The most distinctive feature of this binding site is a methionine on a target helix, with a cysteine as its immediate neighbor. Together they offer a nanobody a sulfur-rich, largely nonpolar surface, bordered by charged side chains. The target is an archaeal protein annotated as a hybrid sensory kinase in a two-component regulatory system with RcsB and YojN, and the chain used here may be just one of its domains.

Target sequence: MLAGLDLNILLAEDNPINRKIALIALKKLGLKADTAENGQEVLVAMEEHHYDLVLMDIQMPEMDGIEATKNIRKRWSRGPKIIVITSIEAEMCRDLCYDAGADDYLNKPVKTDELGAAIERNMCDIGLHSAANAQALYV

Starting nanobody: EVQLVESGGGLVQPGGSLRLSCAASGGTVPILSMGWFRQAPGKEREFVAAIALNSGVTAYADSVKGRFTISADNSKNTAYLQMNSLKPEDTAVYYCAKVDYSGRLDWGQGTLVTVSS

Here is the predicted structure of the unmutated complex.
């Protein structure tokens, strides 16, 4: 399913080990991503390129992922889907991410099946105009 | 070494107001967010409100939306919970919590809020 899609994905992760784990999980799904190492780099990347999906870590230097999410939603009315991926397990951080404008939340370490499921359910919203979603509307 | 000092609890009549404060100290890692949870006797601890210190993003439990307001003073690592229109069901021990950028969660010792005639 996902391997046939040309998704523009940005992975925001400052830890090189976590970044590699996420890129490997994406590769197993047939996907690839550009990378950013803090929230400011996310905003710069979005000014220069179109992204369908941002995989956003909270724990980043300079601008954390909650702040980056808020800024994306403030600046881009039709911005990307944002899936937060973090090692923070505290309930209040999940709620803060959703209130900042995130679409989904996953815990580290990134597992390929959980990542794929999260992308599929959020890509369904992105692809409401796709042929697959259009078939569901035909009676 | 991390300390969360809570204050502002007490007894109040229904419809009244209280303001809780929580000051964090002793940590070496910057604080990402602060918030409150509460626990009534015989119940599980439940989320009340949180604030992300750098962005100002807030989150509230549905049961307190419109009545409680969380705020923070980043220069003092202090969060405040303004509790208005208090109801007997708000009676609980209120626990301050903070999460730092390493993901470490720390808790205060709690302050009792009693809403009763």
């Amino acid at each position: 399913m996902l391997a046939g899609l040309d998704l523009n994905i940005l992975l925001a992760e400052d830890n090189p080990i976590n970044r590699k784990i996420a890129l490997i999980a994406l590769k197993k799904l047939g996907l690839k991503a550009d990378t950013a190492e803090n929230g400011q780099e996310v905003l710069v990347a979005m000014e220069e390129h179109h992204y369908d999906l941002v995989l956003m870590d909270i724990q980043m230097p300079e601008m954390d992922g909650i702040e980056a999410t808020k800024n994306i939603r403030k600046r881009w009315s039709r911005g990307p889907k944002i899936i937060v991926i973090t090692s923070i397990e505290a309930e209040m951080c999940r709620d803060l991410c959703y209130d900042a404008g995130a679409d989904d939340y996953l815990n580290k370490p990134v597992k390929t099946d959980e990542l794929g499921a999260a992308i599929e359910r959020n890509m369904c919203d992105i692809g409401l105009h796709s042929a697959a979603n259009a078939q569901a509307l035909y009676v | 070494e991390v300390q969360l000092v809570e204050s502002g609890g007490g007894l109040v009549q229904p419809g009244g107001s209280l303001r809780l404060s929580c000051a964090a100290s002793g940590g070496t890692v910057p604080i990402l967010s602060m918030g409150w949870f509460r626990q009534a006797p015989g119940k599980e601890r439940e989320f009340v409100a949180a604030i992300a210190l750098n962005s100002g993003v807030t989150a509230y439990a549905d049961s307190v939306k419109g009545r409680f307001t969380i705020s923070a003073d980043n220069s003092k690592n202090t969060a405040y919970l303004q509790m208005n229109s208090l109801k007997p069901e708000d009676t609980a021990v209120y626990y301050c919590a903070k999460v730092d950028y390493s993901g470490r969660l720390d808790w205060g010792q709690g302050t009792l809020v009693t809403v009763s005639s």

Numbering is sequential along each chain. The methionine is M92 and the cysteine C93. Around them lie the target's L96, D95 and D99, a second helical stretch with I66, E67 and K70, and loop residues including I58, Q59, D64 and I88. In the starting design, the nanobody's CDR2 covered much of both helices, CDR3 reached toward Q59, D64 and I88, and framework residues F37 and F47 rested against M92.

All the structures and effects below were computed with a prediction model, and no experiment has confirmed them. Each design carried one mutation and was compared with the working design, the best found up to that point.

## Design 1: V to S at position 57

This CDR2 mutation was predicted to diminish binding by a large margin, so the starting nanobody stayed the working design. V57 had sat between the two helices, touching the target's I66, K70, L96, D99 and A100. With serine there, the model no longer settled on a trustworthy binding arrangement. A likely reason is that serine is smaller and more polar, and so a poorer match for I66, L96 and A100.

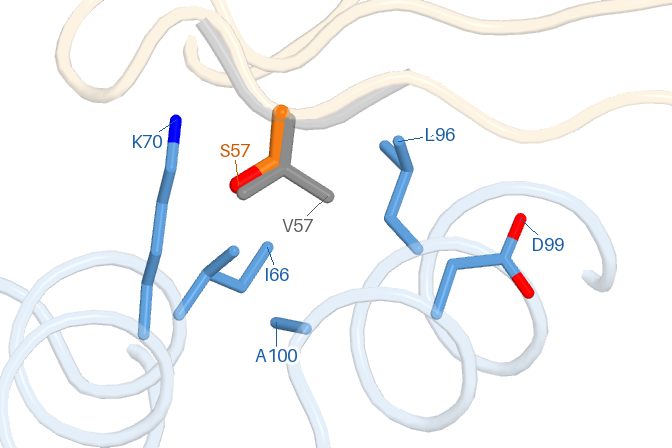
V to S at position 57, with the old side chain in gray, the new one in orange and target residues I66, K70, L96, D99 and A100 in blue. In every panel, a dashed line is a polar contact in that particular model; a bond that most other predictions lack is treated as absent in the text.

## Design 2: Y to F at position 101

Here the predicted effect was positive, a plain gain, and the mutation was carried forward. Y101 in CDR3 had contacted the target's D64 and hydrogen-bonded to it, while its backbone hydrogen-bonded to Q59. Phenylalanine, which lacks the hydroxyl group, kept the backbone bond and the contact with D64 but gave up the side-chain bond. Elsewhere, the nanobody's N54 gained a hydrogen bond to D64, and F47 lost its contact with D95. The new N54 bond may have made up for the missing one, though the contacts do not fully explain a gain.

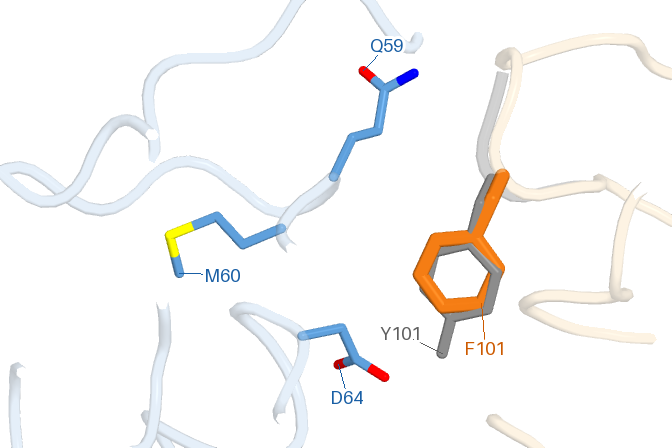
Y to F at position 101, shown with target residues Q59, M60 and D64.

## Design 3: L to E at position 105

This mutation, near the end of CDR3, outperformed the working design in silico by a clear margin and replaced it. L105 had made only a marginal contact with the target's M92. Glutamate instead lay against A90. That extra contact may have helped, but no partner for the new negative charge appeared among the contacts, so the role of the charge remains unclear.

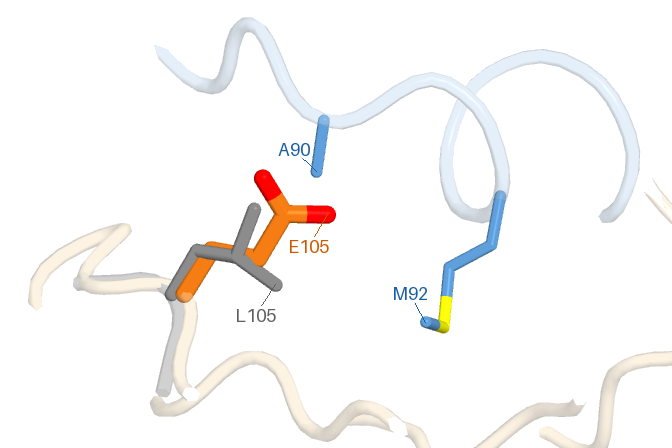
L to E at position 105, shown with target residues A90 and M92.

## Design 4: A to L at position 59

A large predicted loss followed this change at the edge of CDR2, and the working design was kept. A59 had touched the target's D95, L96 and D99, whereas leucine held on to D95 alone. Nearby, the nanobody's F47 lost M92 and V57 lost L96. The bulkier side chain probably crowded a spot that suited alanine, at the expense of its neighbors.

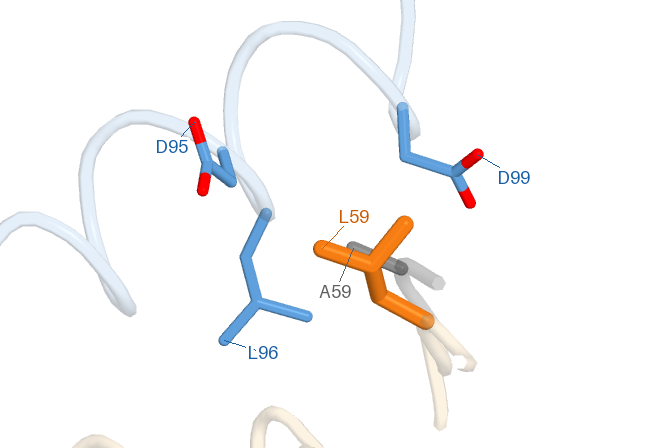
A to L at position 59, shown with target residues D95, L96 and D99.

## Design 5: S to R at position 55

Arginine at this CDR2 position was expected to hurt binding badly, and the mutation was dropped. S55 had rested against the target's E67 while its backbone hydrogen-bonded to K70. The model found no reliable placement for the arginine version. Arginine's positive charge could in principle have suited E67, so its size, or its closeness to the like-charged K70, may have been the problem.

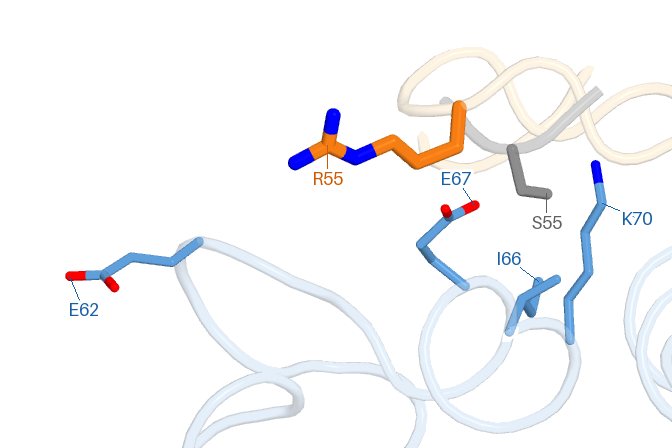
S to R at position 55, shown with target residues E62, I66, E67 and K70.

## Design 6: V to F at position 57

The second mutation tried at this position underperformed in silico, by a plain rather than a large margin, and was not kept. The nanobody was predicted to bind in a different place, where F57 contacted the target's I21 instead of the I66, K70, L96, D99 and A100 that valine had reached. Since phenylalanine is nonpolar too, its larger size is the more likely reason the original arrangement was lost.

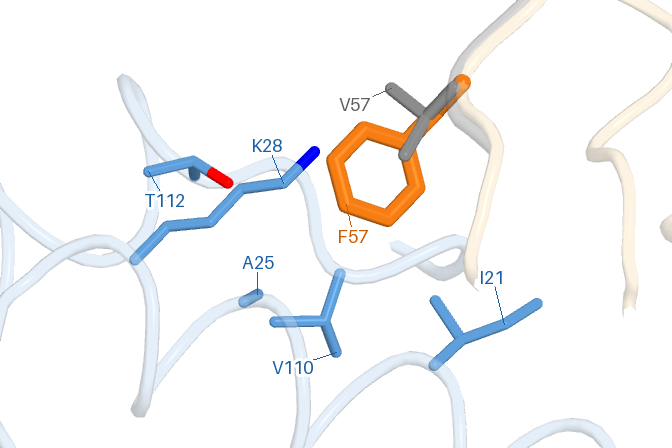
V to F at position 57, with the old binder laid onto the new pose and target residues I21, A25, K28, V110 and T112 drawn.

## Design 7: I to V at position 51

This exchange within CDR2 was predicted to leave binding essentially unchanged, and the working design stood. I51 had only grazed the target's L96, and V51 did the same. The two side chains are both nonpolar and close in size, which fits a neutral result at a position with so little contact.

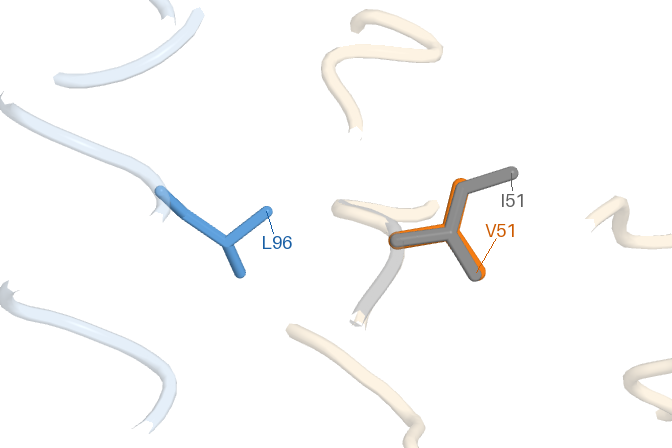
I to V at position 51, shown with target residue L96.

## Design 8: A to F at position 50

The predicted effect was strongly negative, so alanine stayed. A50, in CDR2, had sat directly against the target's M92 and L96. With phenylalanine in its place, the predicted complex lost its reliability. The surface there is nonpolar, so polarity is an unlikely culprit; the large ring probably had too little room.

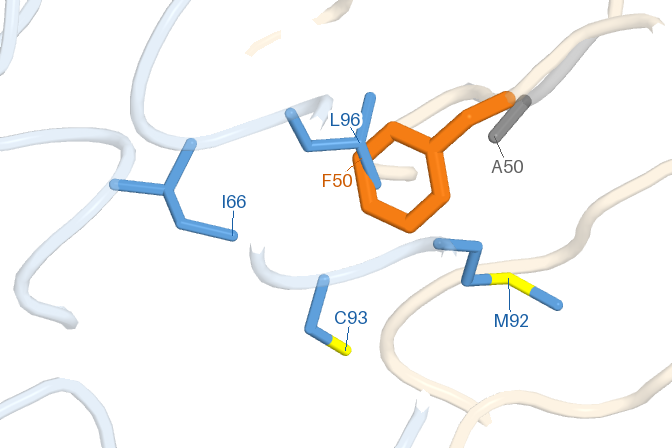
A to F at position 50, with the variant laid onto the earlier design's pose and target residues I66, M92, C93 and L96 drawn.

## Design 9: S to T at position 55

Binding was again predicted to drop sharply, and S55 was retained. Threonine keeps serine's hydroxyl and adds just one methyl group, yet the model could not place this version dependably against E67 and K70 either. Because arginine had also failed here, limited space is a reasonable common explanation, though so steep a loss from so small a change is hard to account for fully.

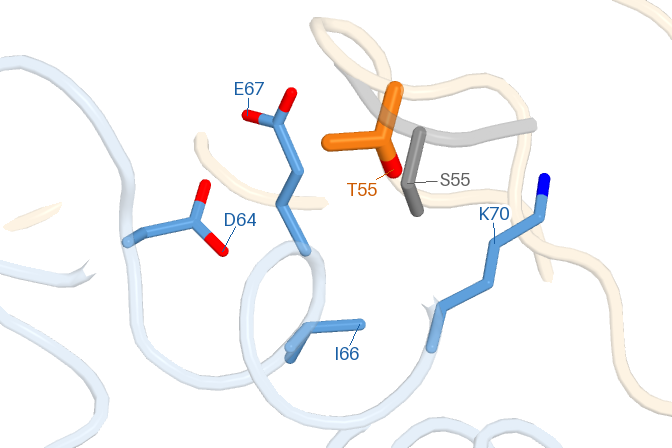
S to T at position 55, shown with target residues D64, I66, E67 and K70.

## Design 10: A to W at position 52

Tryptophan at this CDR2 position brought another large predicted loss and was set aside. In the working design, A52 had contacted the target's I66 and L96, bridging the two helices with a very small side chain. The tryptophan version gave no dependable arrangement. Its ring system is nonpolar like the surface it faced, so bulk is again the likelier obstacle.

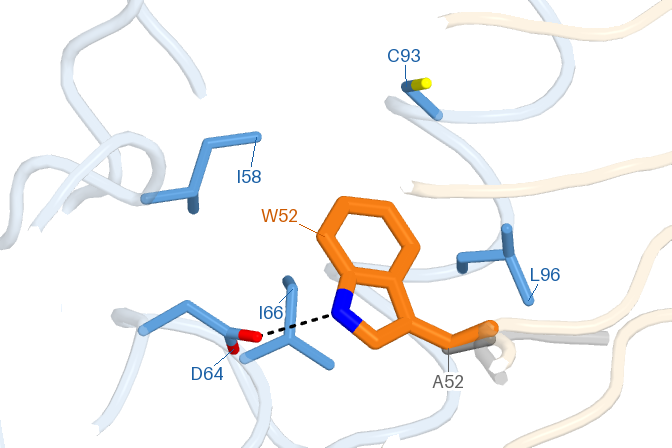
A to W at position 52, shown with target residues I58, D64, I66, C93 and L96.

## Design 11: G to E at position 103

This CDR3 mutation was expected to hurt binding severely, and the glycine remained. G103 had made slight contact with the target's Q59 and I88. Once glutamate was introduced, the predicted binding arrangement could not be trusted. A charged side chain of some length, placed where there had been none and close to nonpolar I88, was probably poorly accommodated.

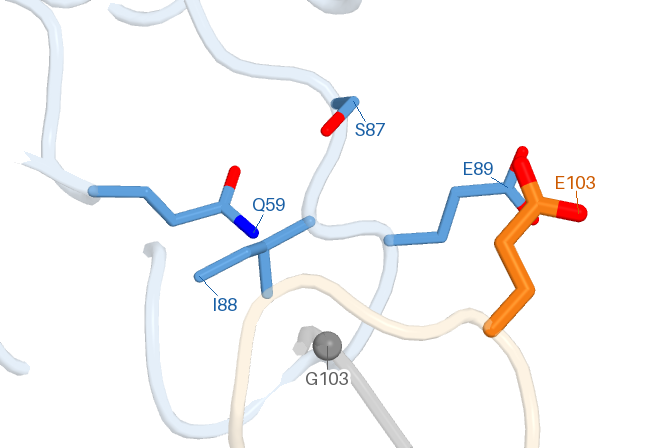
G to E at position 103, with the variant laid onto the earlier design's pose and target residues Q59, S87, I88 and E89 drawn.

## Design 12: T to F at position 58

In silico, this design fell far short of the working design, which therefore held its place. T58 in CDR2 had lightly touched the target's L96 and D99, but F58 made no lasting contact. The nanobody shifted on the surface, and neighboring A59 lost L96. The large aromatic ring seems to have disturbed the loop without finding a surface of its own.

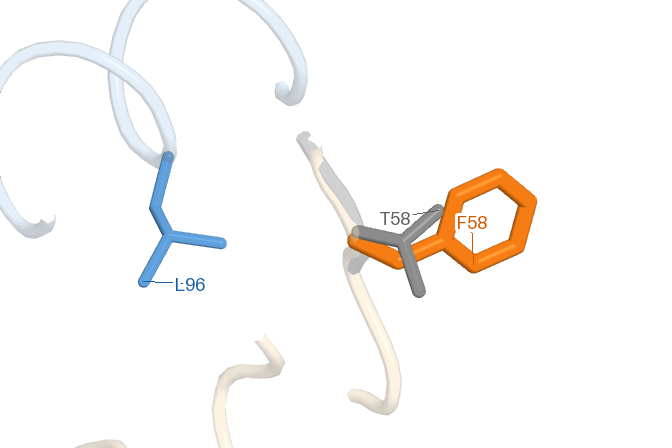
T to F at position 58, shown with target residue L96.

## Design 13: A to V at position 59

A return to this position, now with valine, also produced a large predicted loss, and alanine was kept. Unlike leucine, valine preserved all three contacts, with D95, L96 and D99. The recorded cost lay next door, where F47 lost the target's M92, as it had with leucine. Even modest extra bulk may therefore have disturbed that framework contact, although this one change hardly explains the full size of the loss.

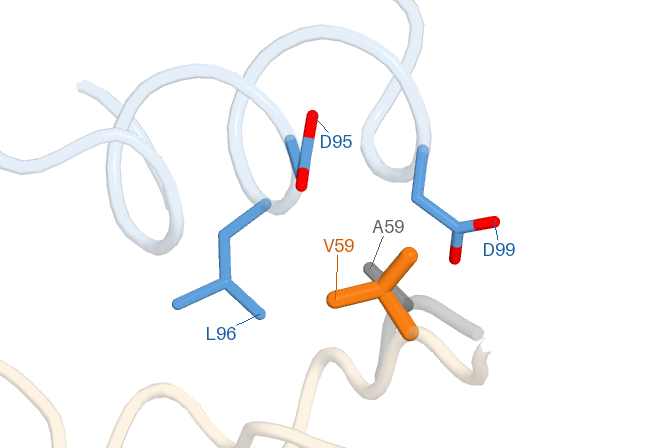
A to V at position 59, shown with target residues D95, L96 and D99.

## Design 14: S to M at position 33

This CDR1 mutation was predicted to boost binding by a large margin, and it became part of the working design. S33 had only brushed the target's M92, C93 and L96, whereas M33 lay firmly against all three. There were small costs, as L32 lost I58 and V99 lost C93. A longer, nonpolar side chain probably suited this nonpolar patch much better than a short, polar one.

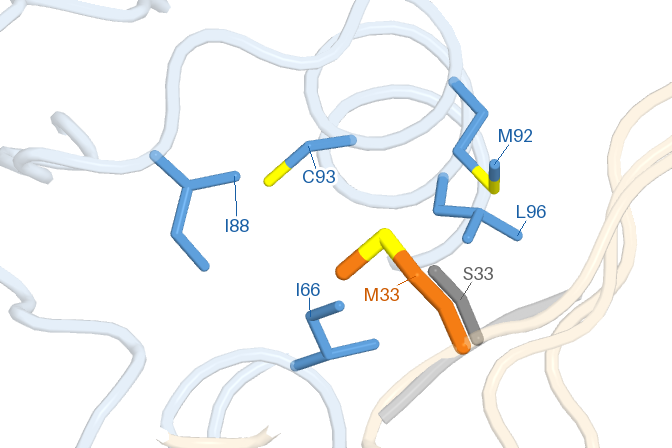
S to M at position 33, shown with target residues I66, I88, M92, C93 and L96.

## Design 15: L to I at position 32

The predicted effect was close to nil, so the working design kept L32. This CDR1 leucine had rested against the target's D64. Isoleucine made only faint contact with I58 and I88 instead, while F101 gained a contact with M60. The two side chains are alike in size and polarity, and the small exchange of contacts may have balanced out.

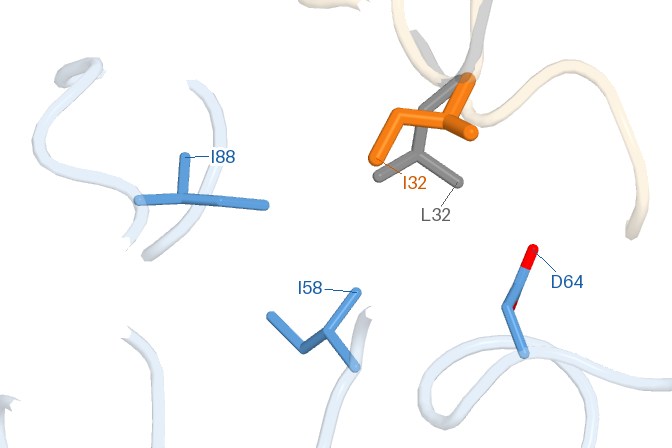
L to I at position 32, shown with target residues I58, D64 and I88.

## The final design

The best design carried three mutations, Y to F at position 101, L to E at position 105 and S to M at position 33. It was predicted to bind far better than the starting nanobody, with a confidently modeled interface.

Final nanobody: EVQLVESGGGLVQPGGSLRLSCAASGGTVPILMMGWFRQAPGKEREFVAAIALNSGVTAYADSVKGRFTISADNSKNTAYLQMNSLKPEDTAVYYCAKVDFSGREDWGQGTLVTVSS

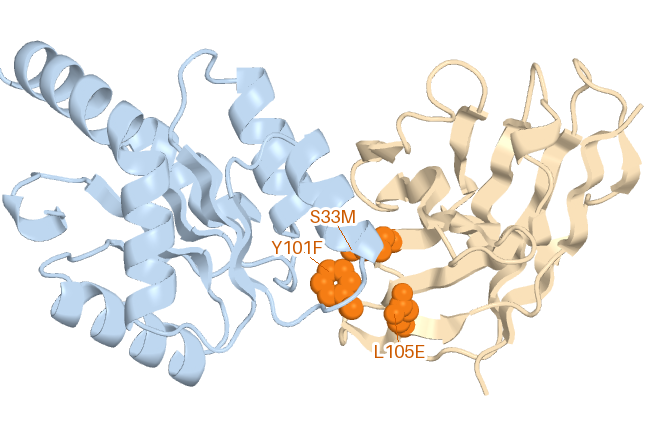
The whole final complex, with the target in pale blue, the binder in pale orange and the side chains that differ from the start as orange spheres.

## What this target wants from a binder

The predictions favored a nonpolar center built around the target's M92, C93 and L96. Position 33 carried much of it, and methionine was strongly preferred there over serine. F37 and F47 also leaned on M92, though neither was varied.

CDR2 had to lie close to both helices. The predictions favored alanine at positions 50, 52 and 59, and every larger nonpolar side chain tried there was costly. Position 57 favored valine, since serine and phenylalanine both did worse. Position 55 favored serine beside E67 and K70, and neither threonine nor arginine was tolerated. Phenylalanine was also best avoided at position 58.

In CDR3, phenylalanine was favored over tyrosine at position 101, and glutamate over leucine at position 105, though the contacts explained neither gain completely. That preference for glutamate did not extend to position 103, where glycine was much the better choice. Positions 32 and 51 accepted a similar nonpolar side chain with little predicted change.